# Mutating a minibinder against a zinc-ribbon domain-containing protein

The target is a zinc-ribbon domain-containing protein from an Armatimonadota bacterium.

Target sequence: MANPSGGPGVLTFFCPRCYAENRQEDEQCRSCGARLDEESGDYVERLIRFSLHHPVPSIPPMAAETLGQIGDKRAVEPLMEMLSTSEEPGLLEAAAEALGRLKDDRAVPALHALLQRGTLPARMNAVVALGRIGGDEASRVLEEVAASDPSERVREEAKSISAWRRQAYGR

Starting binder: RRRRRRRLRAAFRKMRREYREYARRNGDGSSPRAFDYFYYDIFYFFALFVRVAYGMSRDEVARLLRRQ

A model of the two together, with the target as the first chain:
């Protein structure tokens, strides 16, 4: 009574071209012949195009987290877009964290903008992300936040990160 | 590790509930073709997530979701 395509714990692979179901070990799609080669490239495009915009509420934040863990910088601009267009607190938090993991300074203006409009948890994640990204612009934003954020907790986190970076990097 | 597994199972159950609610609101589950990939198999999307984000093996994912 095998159920190879749908049993619990069995992973299947959907073709990136035609969406037909294949087995994880398959090298080519059984339906359209497309190659099912490396996981990282096809995953990133599908996460960006479909999962970040998915109507099931838990999926977009998890997609953002996954993109941050993968580390592919193709996710930087899509995640910045999420920061500017979404009002969902969970997605804003996850996108800010993911941008910090990606360590690309293109994200600094978007994280700065989030600090102007976000909830306390989103602003905390933005501060941490700026610390991970680093650089002169990120440092300038952190100094501004340390002086002016309405939350003492956010101000202290920004100060702590700035102090830690000076200790570790001499500036 | 036990706290991570409990948290992930809770997240899976929440996602499954949200999927069922979305499917109910949209009738027979028909949706734009761009979204069909994830609607037909919420289980496999979650498996991809935990493999990539947490480095779980296929066997670990199977054990994680066995009673779901």
């Amino acid at each position: 009574m095998a159920n190879p395509s749908g049993g619990p714990g069995v992973l299947t692979f959907f073709c990136p071209r035609c969406y037909a179901e294949n087995r994880q070990e398959d090298e080519q799609c059984r339906s359209c012949g497309a190659r099912l080669d490396e996981e990282s490239g096809d995953y990133v495009e599908r996460l960006i195009r479909f999962s970040l915009h998915h109507p099931v509420p838990s999926i977009p934040p998890m997609a953002a987290e996954t993109l941050g863990q993968i580390g592919d910088k193709r996710a930087v601009e899509p995640l910045m877009e999420m920061l500017s267009t979404s009002e969902e607190p969970g997605l804003l938090e996850a996108a800010a964290e993911a941008l910090g993991r990606l360590k690309d300074d293109r994200a600094v203006p978007a994280l700065h903008a989030l600090l102007q409009r976000g909830t306390l948890p989103a602003r905390m994640n933005a501060v941490v992300a700026l610390g991970r990204i680093g650089g002169d612009e990120a440092s300038r934003v952190l100094e501004e936040v340390a002086a002016s954020d309405p939350s003492e907790r956010v101000r202290e986190e920004a100060k702590s990160i700035s102090a830690w970076r000076r200790q570790a990097y001499g500036r | 590790r036990r706290r991570r597994r409990r948290r992930l199972r809770a997240a899976f159950r929440k996602m499954r509930r949200e999927y069922r609610e979305y499917a109910r609101r949209n009738g027979d589950g028909s949706s734009p073709r761009a979204f069909d990939y994830f609607y037909y198999d919420i289980f496999y999307f979650f498996a991809l997530f935990v493999r990539v984000a947490y480095g779980m093996s296929r066997d670990e994912v199977a054990r994680l979701l066995r009673r779901q």

All structures here are computed, and every statement about binding is a prediction drawn from a modelled interface rather than a measurement.

Round 1. The binder mutations M15I, E18R and Y44R are predicted to weaken binding sharply. In the starting design, which remains the template, M15 rests against target S58, I59 and M62, E18 hydrogen-bonds to target S58, and Y44 lies against target L11 and F14. The variant cannot be placed reliably. Reversing a charge and putting arginine beside nonpolar residues are both plausible causes.

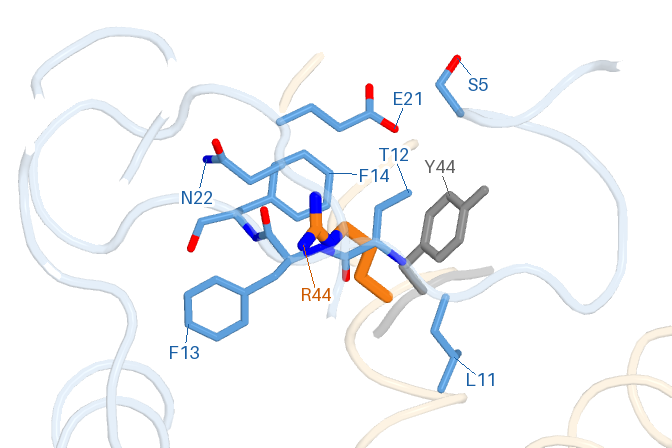
Y44R near target L11, F13 and F14, with the variant laid onto the template's pose; in close-ups the old side chain is gray, the new one orange and the target's residues blue. The close-ups each come from a single predicted structure, whose polar contacts are dashed; the description keeps to bonds found in a majority of the models.

Round 2. With K14T, F45W and R51T, predicted affinity falls, and the template is kept. The shorter T14 loses the hydrogen bond to target S58, and T51 gives up a salt bridge with target E39. As the binder shifts, W45 meets target F14, F50 and S51 in place of I59. The new aromatic contacts apparently do not make up for what is lost.

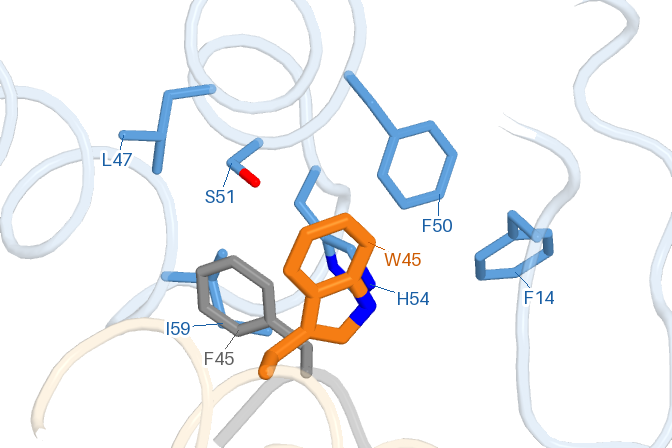
F45W among target F14, F50, S51 and I59.

Round 3. M15K, L48M and A62G are predicted to be strongly deleterious and are discarded. No dependable binding mode emerges. Lysine brings a charge to where methionine met target I59 and M62, a likely cost. The other mutations alter L48, which lay against target Y43, and put helix-destabilizing glycine into the binder's third helix.

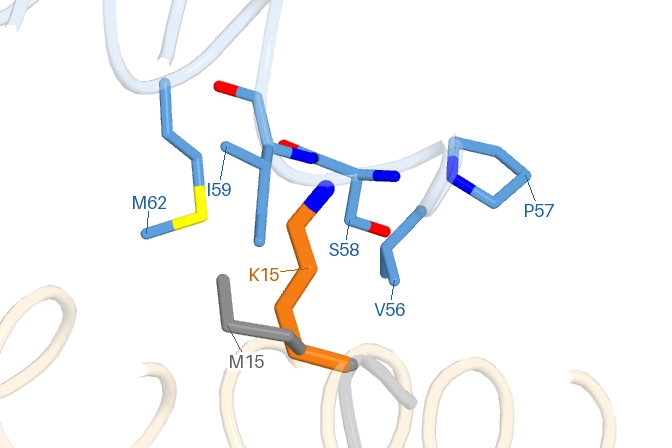
M15K near target S58, I59 and M62, with the variant laid onto the template's pose.

Round 4. The modelled interface deteriorates with K14A, Y39I and F43H, so the template stands. Alanine cannot supply the hydrogen bond from K14 to target S58, whereas binder Y39 and F43 had no lasting contacts to lose. The variant's placement is too uncertain to confirm this explanation.

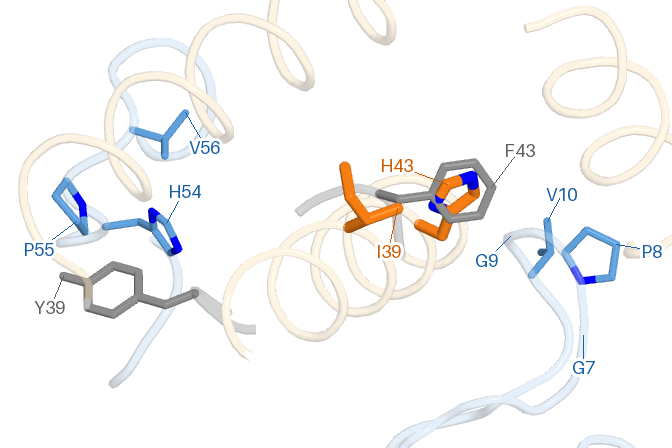
F43H and Y39I with target G7 to V10 and H54 to V56.

Round 5. Combining E18K and R58E lowers predicted affinity steeply, and neither is kept. The binder has no convincing position on the target. Both mutations reverse a charge: one removes the carboxylate that engaged target S58, and the other places an acid where arginine grazed target L11, Q24 and E25, possibly inviting repulsion from E25.

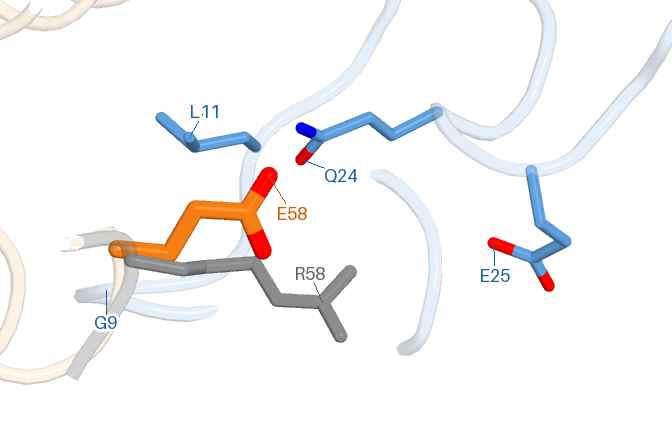
R58E near target L11, Q24 and E25, with the variant laid onto the template's pose.

Round 6. Y40R and Y44W are predicted to strengthen binding, and the variant becomes the template. The binder repositions, with W44 lying against target Y43 and R46 where tyrosine had met L11 and F14. Binder L48 gains target L47, while R40 only brushes target T12. The broad indole ring may suit the aromatic and arginine side chains beside it, though its effect is not isolated.

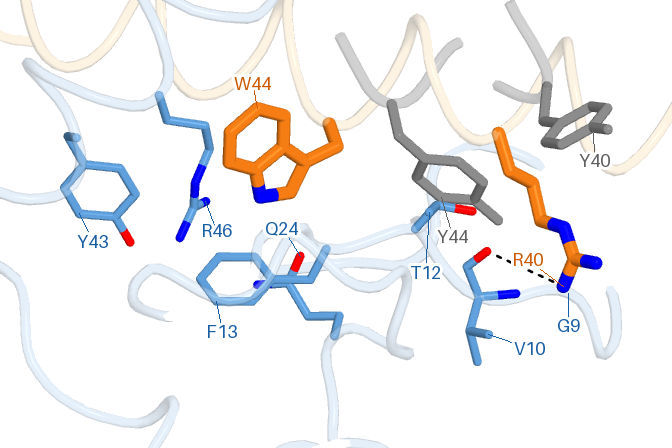
Y44W and Y40R with target T12, Y43 and R46.

Round 7. Predicted affinity rises with Y19A, R40K and F49Y, all of which are carried forward. Y49 keeps phenylalanine's contacts with target M62 and E65, and its hydroxyl adds a hydrogen bond to E65. K40 reaches target F14 and E21, a fitting site for a long, positively tipped chain. A19 surrenders most of its contact with target V56, but as the binder shifts, its F38, F43 and W44 gain target H54, F14 and Y19, respectively.

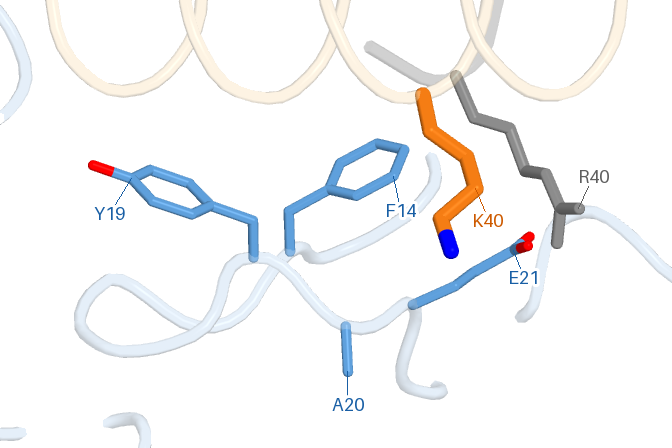
R40K beside target F14, Y19 and E21, with the old binder laid onto the new pose.

Round 8. Y37A, I42V and A53L are predicted to be beneficial and give the next template. Where alanine only skimmed the surface, L53 settles against E65, T66 and Q69 on a target helix. Binder V52 also gains Q69, although binder R58 leaves target L36. Since A37 and V42 make only glancing contacts, the fuller packing at position 53 is the likeliest explanation.

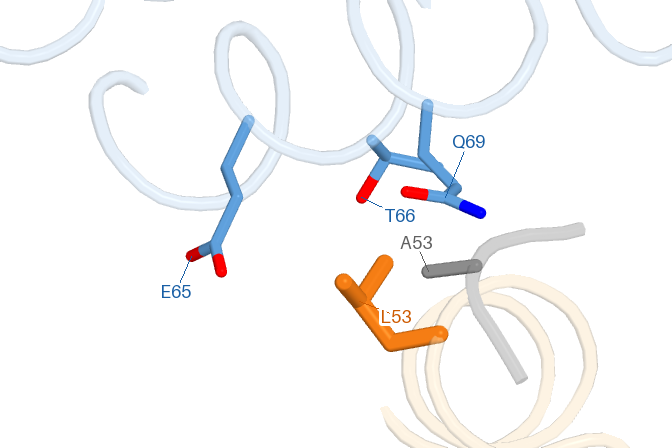
A53L against target E65, T66 and Q69.

Round 9. D36G and L65V are predicted to be neutral and are not adopted. Neither binder position holds a persistent contact before or after mutation. The binder shifts and its F46 loses target M62, without an appreciable predicted cost.

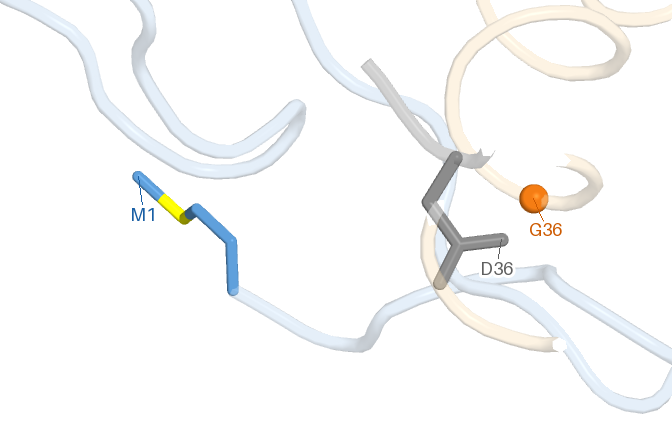
D36G with target M1.

Round 10. E18F, F45Y and V52Y make the modelled interface deteriorate severely, and the template is unchanged. The variant finds no reliable placement. F18 cannot reproduce glutamate's hydrogen bonds to target S58. Y45 brings a hydroxyl to the largely nonpolar site formed by target L47, S51, I59, M62 and A63, while Y52 may be too bulky for valine's place against target T66, Q69 and I70.

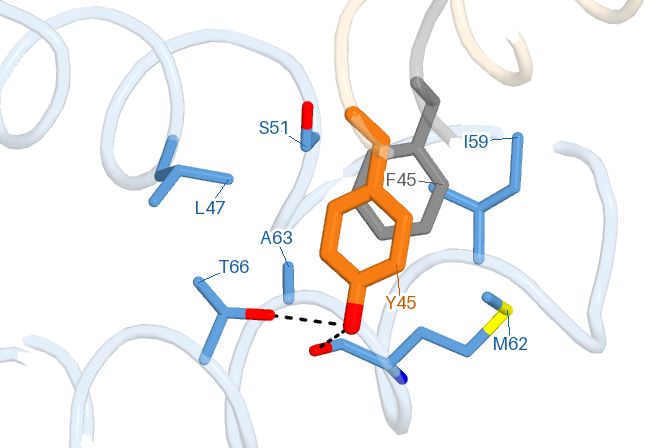
F45Y among target L47, S51, I59, M62 and A63.

Round 11. A large fall in predicted affinity follows E18W, F45W and Q68F, which are dropped. How this variant would sit is unresolved. It again removes the carboxylate that engages target S58, and it enlarges a ring already well surrounded at position 45. Binder Q68, in the terminal loop, had only fleeting contact with target M1 and A2.

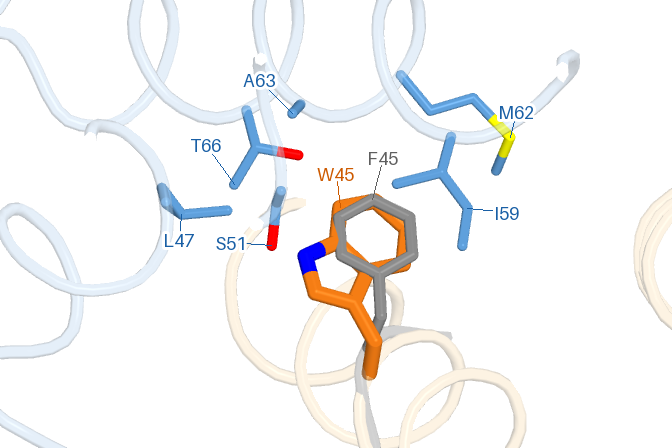
F45W among target L47, I59, M62 and A63, with the variant laid onto the template's pose.

Round 12. E18I, F35Y and Q68R are predicted to weaken binding greatly and are set aside. The nonpolar I18 moves onto target I59 and M62, which binder M15 loses, and binder K14 no longer bonds to target S58. Binder E21 takes over the hydrogen bond to the S58 backbone, suggesting that the first helix slides by about a turn to present another carboxylate. Y35 and R68 make no lasting contacts.

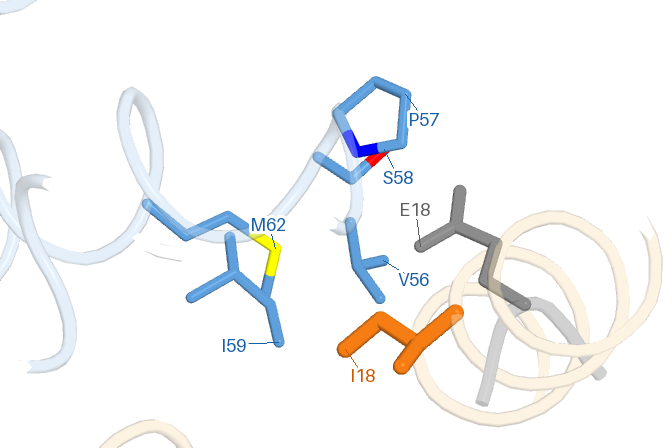
E18I with target V56, P57, S58, I59 and M62.

Round 13. With M15R, L53I and L65I, predicted affinity drops steeply, leaving the template in place. R15 hydrogen-bonds to target S58 and keeps M62 but loses I59. In the shifted complex, binder K14 loses its bond to S58, and binder E18 loses both P57 and the S58 backbone, so arginine seems to disrupt an existing network. I53 also loses target T66, and I65 stays off the interface. New contacts from binder Y22, R58 and A62 do not compensate.

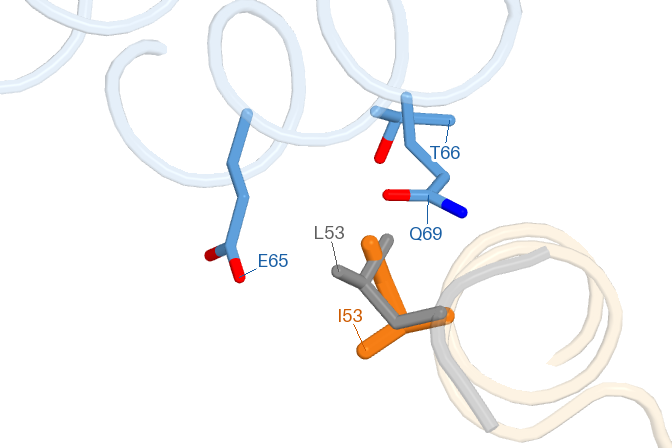
L53I beside target E65, T66 and Q69.

Round 14. V42Y, L53T and Q68M are predicted to be deleterious and are not retained. T53 only grazes target E65 and Q69, and neighbouring binder V52 loses Q69. Y42 merely skims target I59 despite its size, and M68 holds no contact. As with isoleucine, a β-branched residue at position 53 appears to lack leucine's reach.

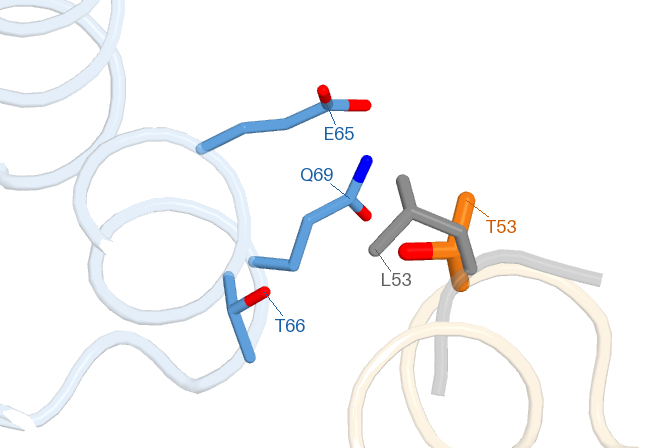
L53T beside target E65, T66 and Q69.

Round 15. E18D, Y39K and R58H lower predicted affinity, so the template holds. Aspartate keeps the charge but loses the hydrogen bonds to target S58, as does binder K14, suggesting that length matters at position 18. K39 loses target P4. H58 gives up arginine's contact with target F13 and its hydrogen bond to the Q24 backbone, leaving only a slight touch on target E39.

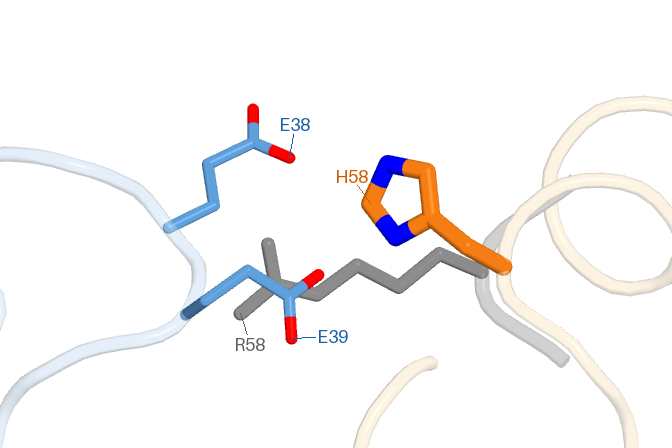
R58H near target E38 and E39, with the old binder laid onto the new pose.

Round 16. The modelled interface deteriorates markedly with E18T, R51N and R58Q, and none is kept. T18 hydrogen-bonds to target S58 and meets I59, but loses the backbone bond and the contacts with V56 and P57. Binder K14 also releases S58 as the complex shifts. Q58 only brushes target L11 and F13, probably being too short to replace arginine. Position 51 is unengaged before and after.

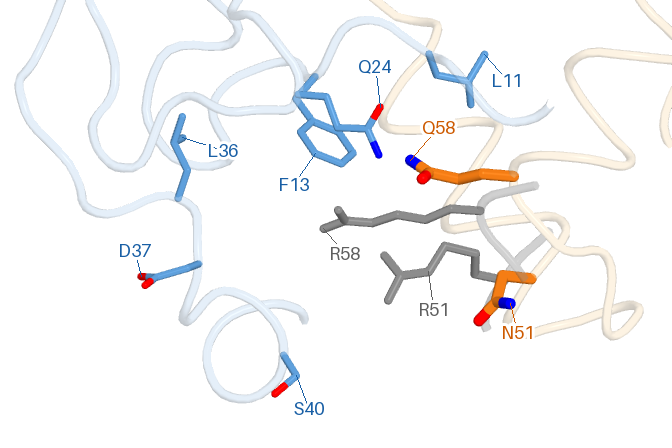
R58Q and R51N with target L11, F13, Q24 and L36.

Round 17. F38W, Y39L and D59N leave predicted affinity essentially unchanged and are not adopted. W38 retains target H54 but loses P55 and V56, L39 loses target P4, and N59 loses a faint contact with target Q24. These contacts with target loops seem dispensable in this combination.

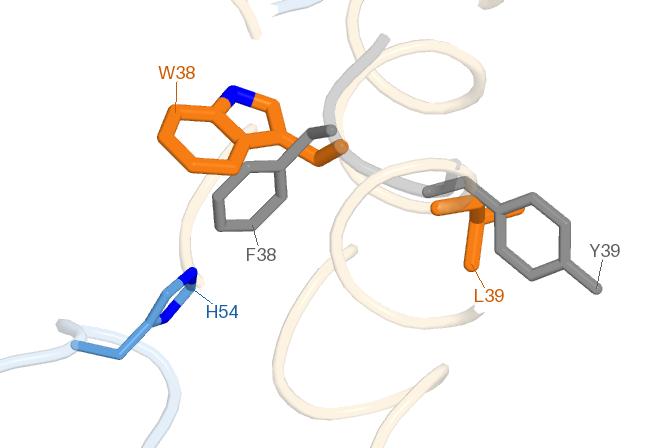
F38W beside target H54, with the old binder laid onto the new pose.

Round 18. F35N, D41F and Y49I are predicted to weaken binding, and the template stays. F41 lies against target Y19, F50, S51 and H54, but forfeits aspartate's salt bridge with target R46 and hydrogen bond to H54. I49 touches target M62 and T66 but cannot bond to E65. The binder shifts, its F46 loses M62, and N35 remains unengaged. Added nonpolar contact seems a poor exchange for these matched polar pairs.

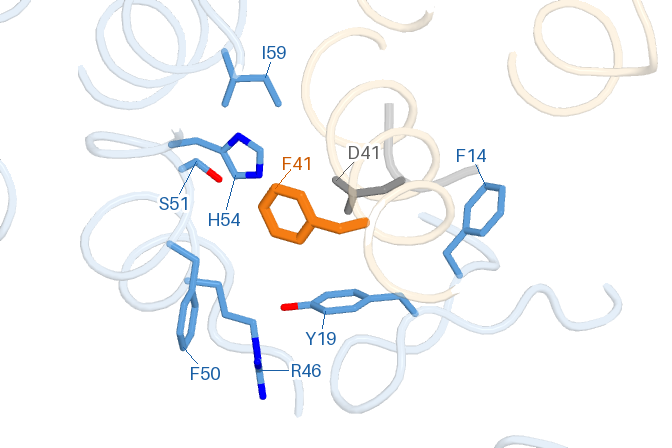
D41F among target Y19, R46, F50, S51 and H54.

Round 19. Predicted affinity falls sharply with K40F, R51N and V52W, which are discarded. F40 meets target Y19 but loses F14 and the salt bridge with E21. W52 keeps target T66 and I70 but loses Q69, and N51 makes no stable contact. Binder L53 and R58 also lose target T66 and F13, respectively, consistent with bulky rings displacing the binder.

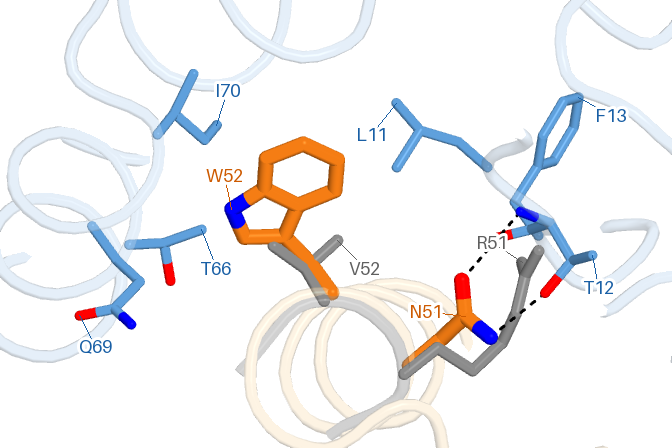
V52W and R51N with target F13, T66, Q69 and I70, with the old binder laid onto the new pose.

The best design is the template from round 8, which carries Y19A, Y37A, Y40K, I42V, Y44W, F49Y and A53L. It is predicted to bind far more strongly than the starting design, and its interface is modelled with confidence.

Final binder: RRRRRRRLRAAFRKMRREAREYARRNGDGSSPRAFDAFYKDVFWFFALYVRVLYGMSRDEVARLLRRQ

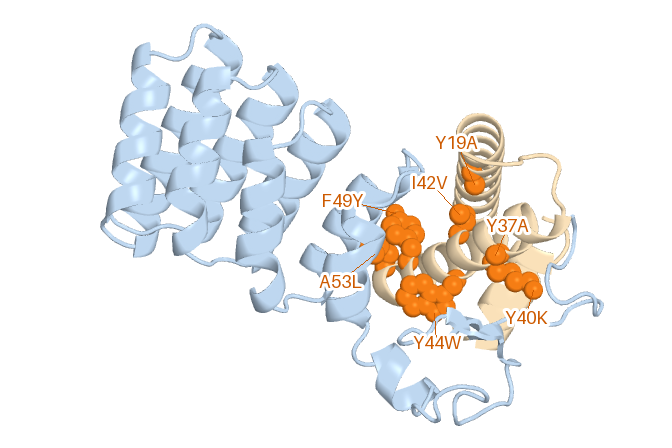
The final complex, with the target pale blue, the binder pale orange and the side chains that differ from the start as orange spheres.

Because mutations always come in groups, the preferences of individual positions are inferences. On the binder's first helix, the predictions favor K14 and E18 hydrogen-bonding to target S58, with the flexible, nonpolar M15 against target I59 and M62. Every variant that replaces one of these has lower predicted affinity, even when position 18 keeps its charge.

On the second helix, they favor phenylalanine at 45 in the site lined by target L47, I59, M62 and A63, flanked by F46 on target M62, L48 on target Y43 and L47, and a broad ring at 44 against target R46. Compact valine at 52 and longer leucine at 53 suit the target helix around T66 and Q69. Around this packing, the favored polar partners are K40 for target E21, D41 for target R46 and H54, the Y49 hydroxyl for target E65, and, from the third helix, R58 for the target Q24 backbone.

The predictions argue against positive charge at binder position 15, larger aromatics at 45 or 52, β-branched residues at 53, shorter side chains at 14, 18 or 58, and exchanging the salt bridges at 40 and 41 for aromatic contact. Binder positions 36, 38, 39, 59 and 65 appear more tolerant, though the neutral variants there bring no predicted gain.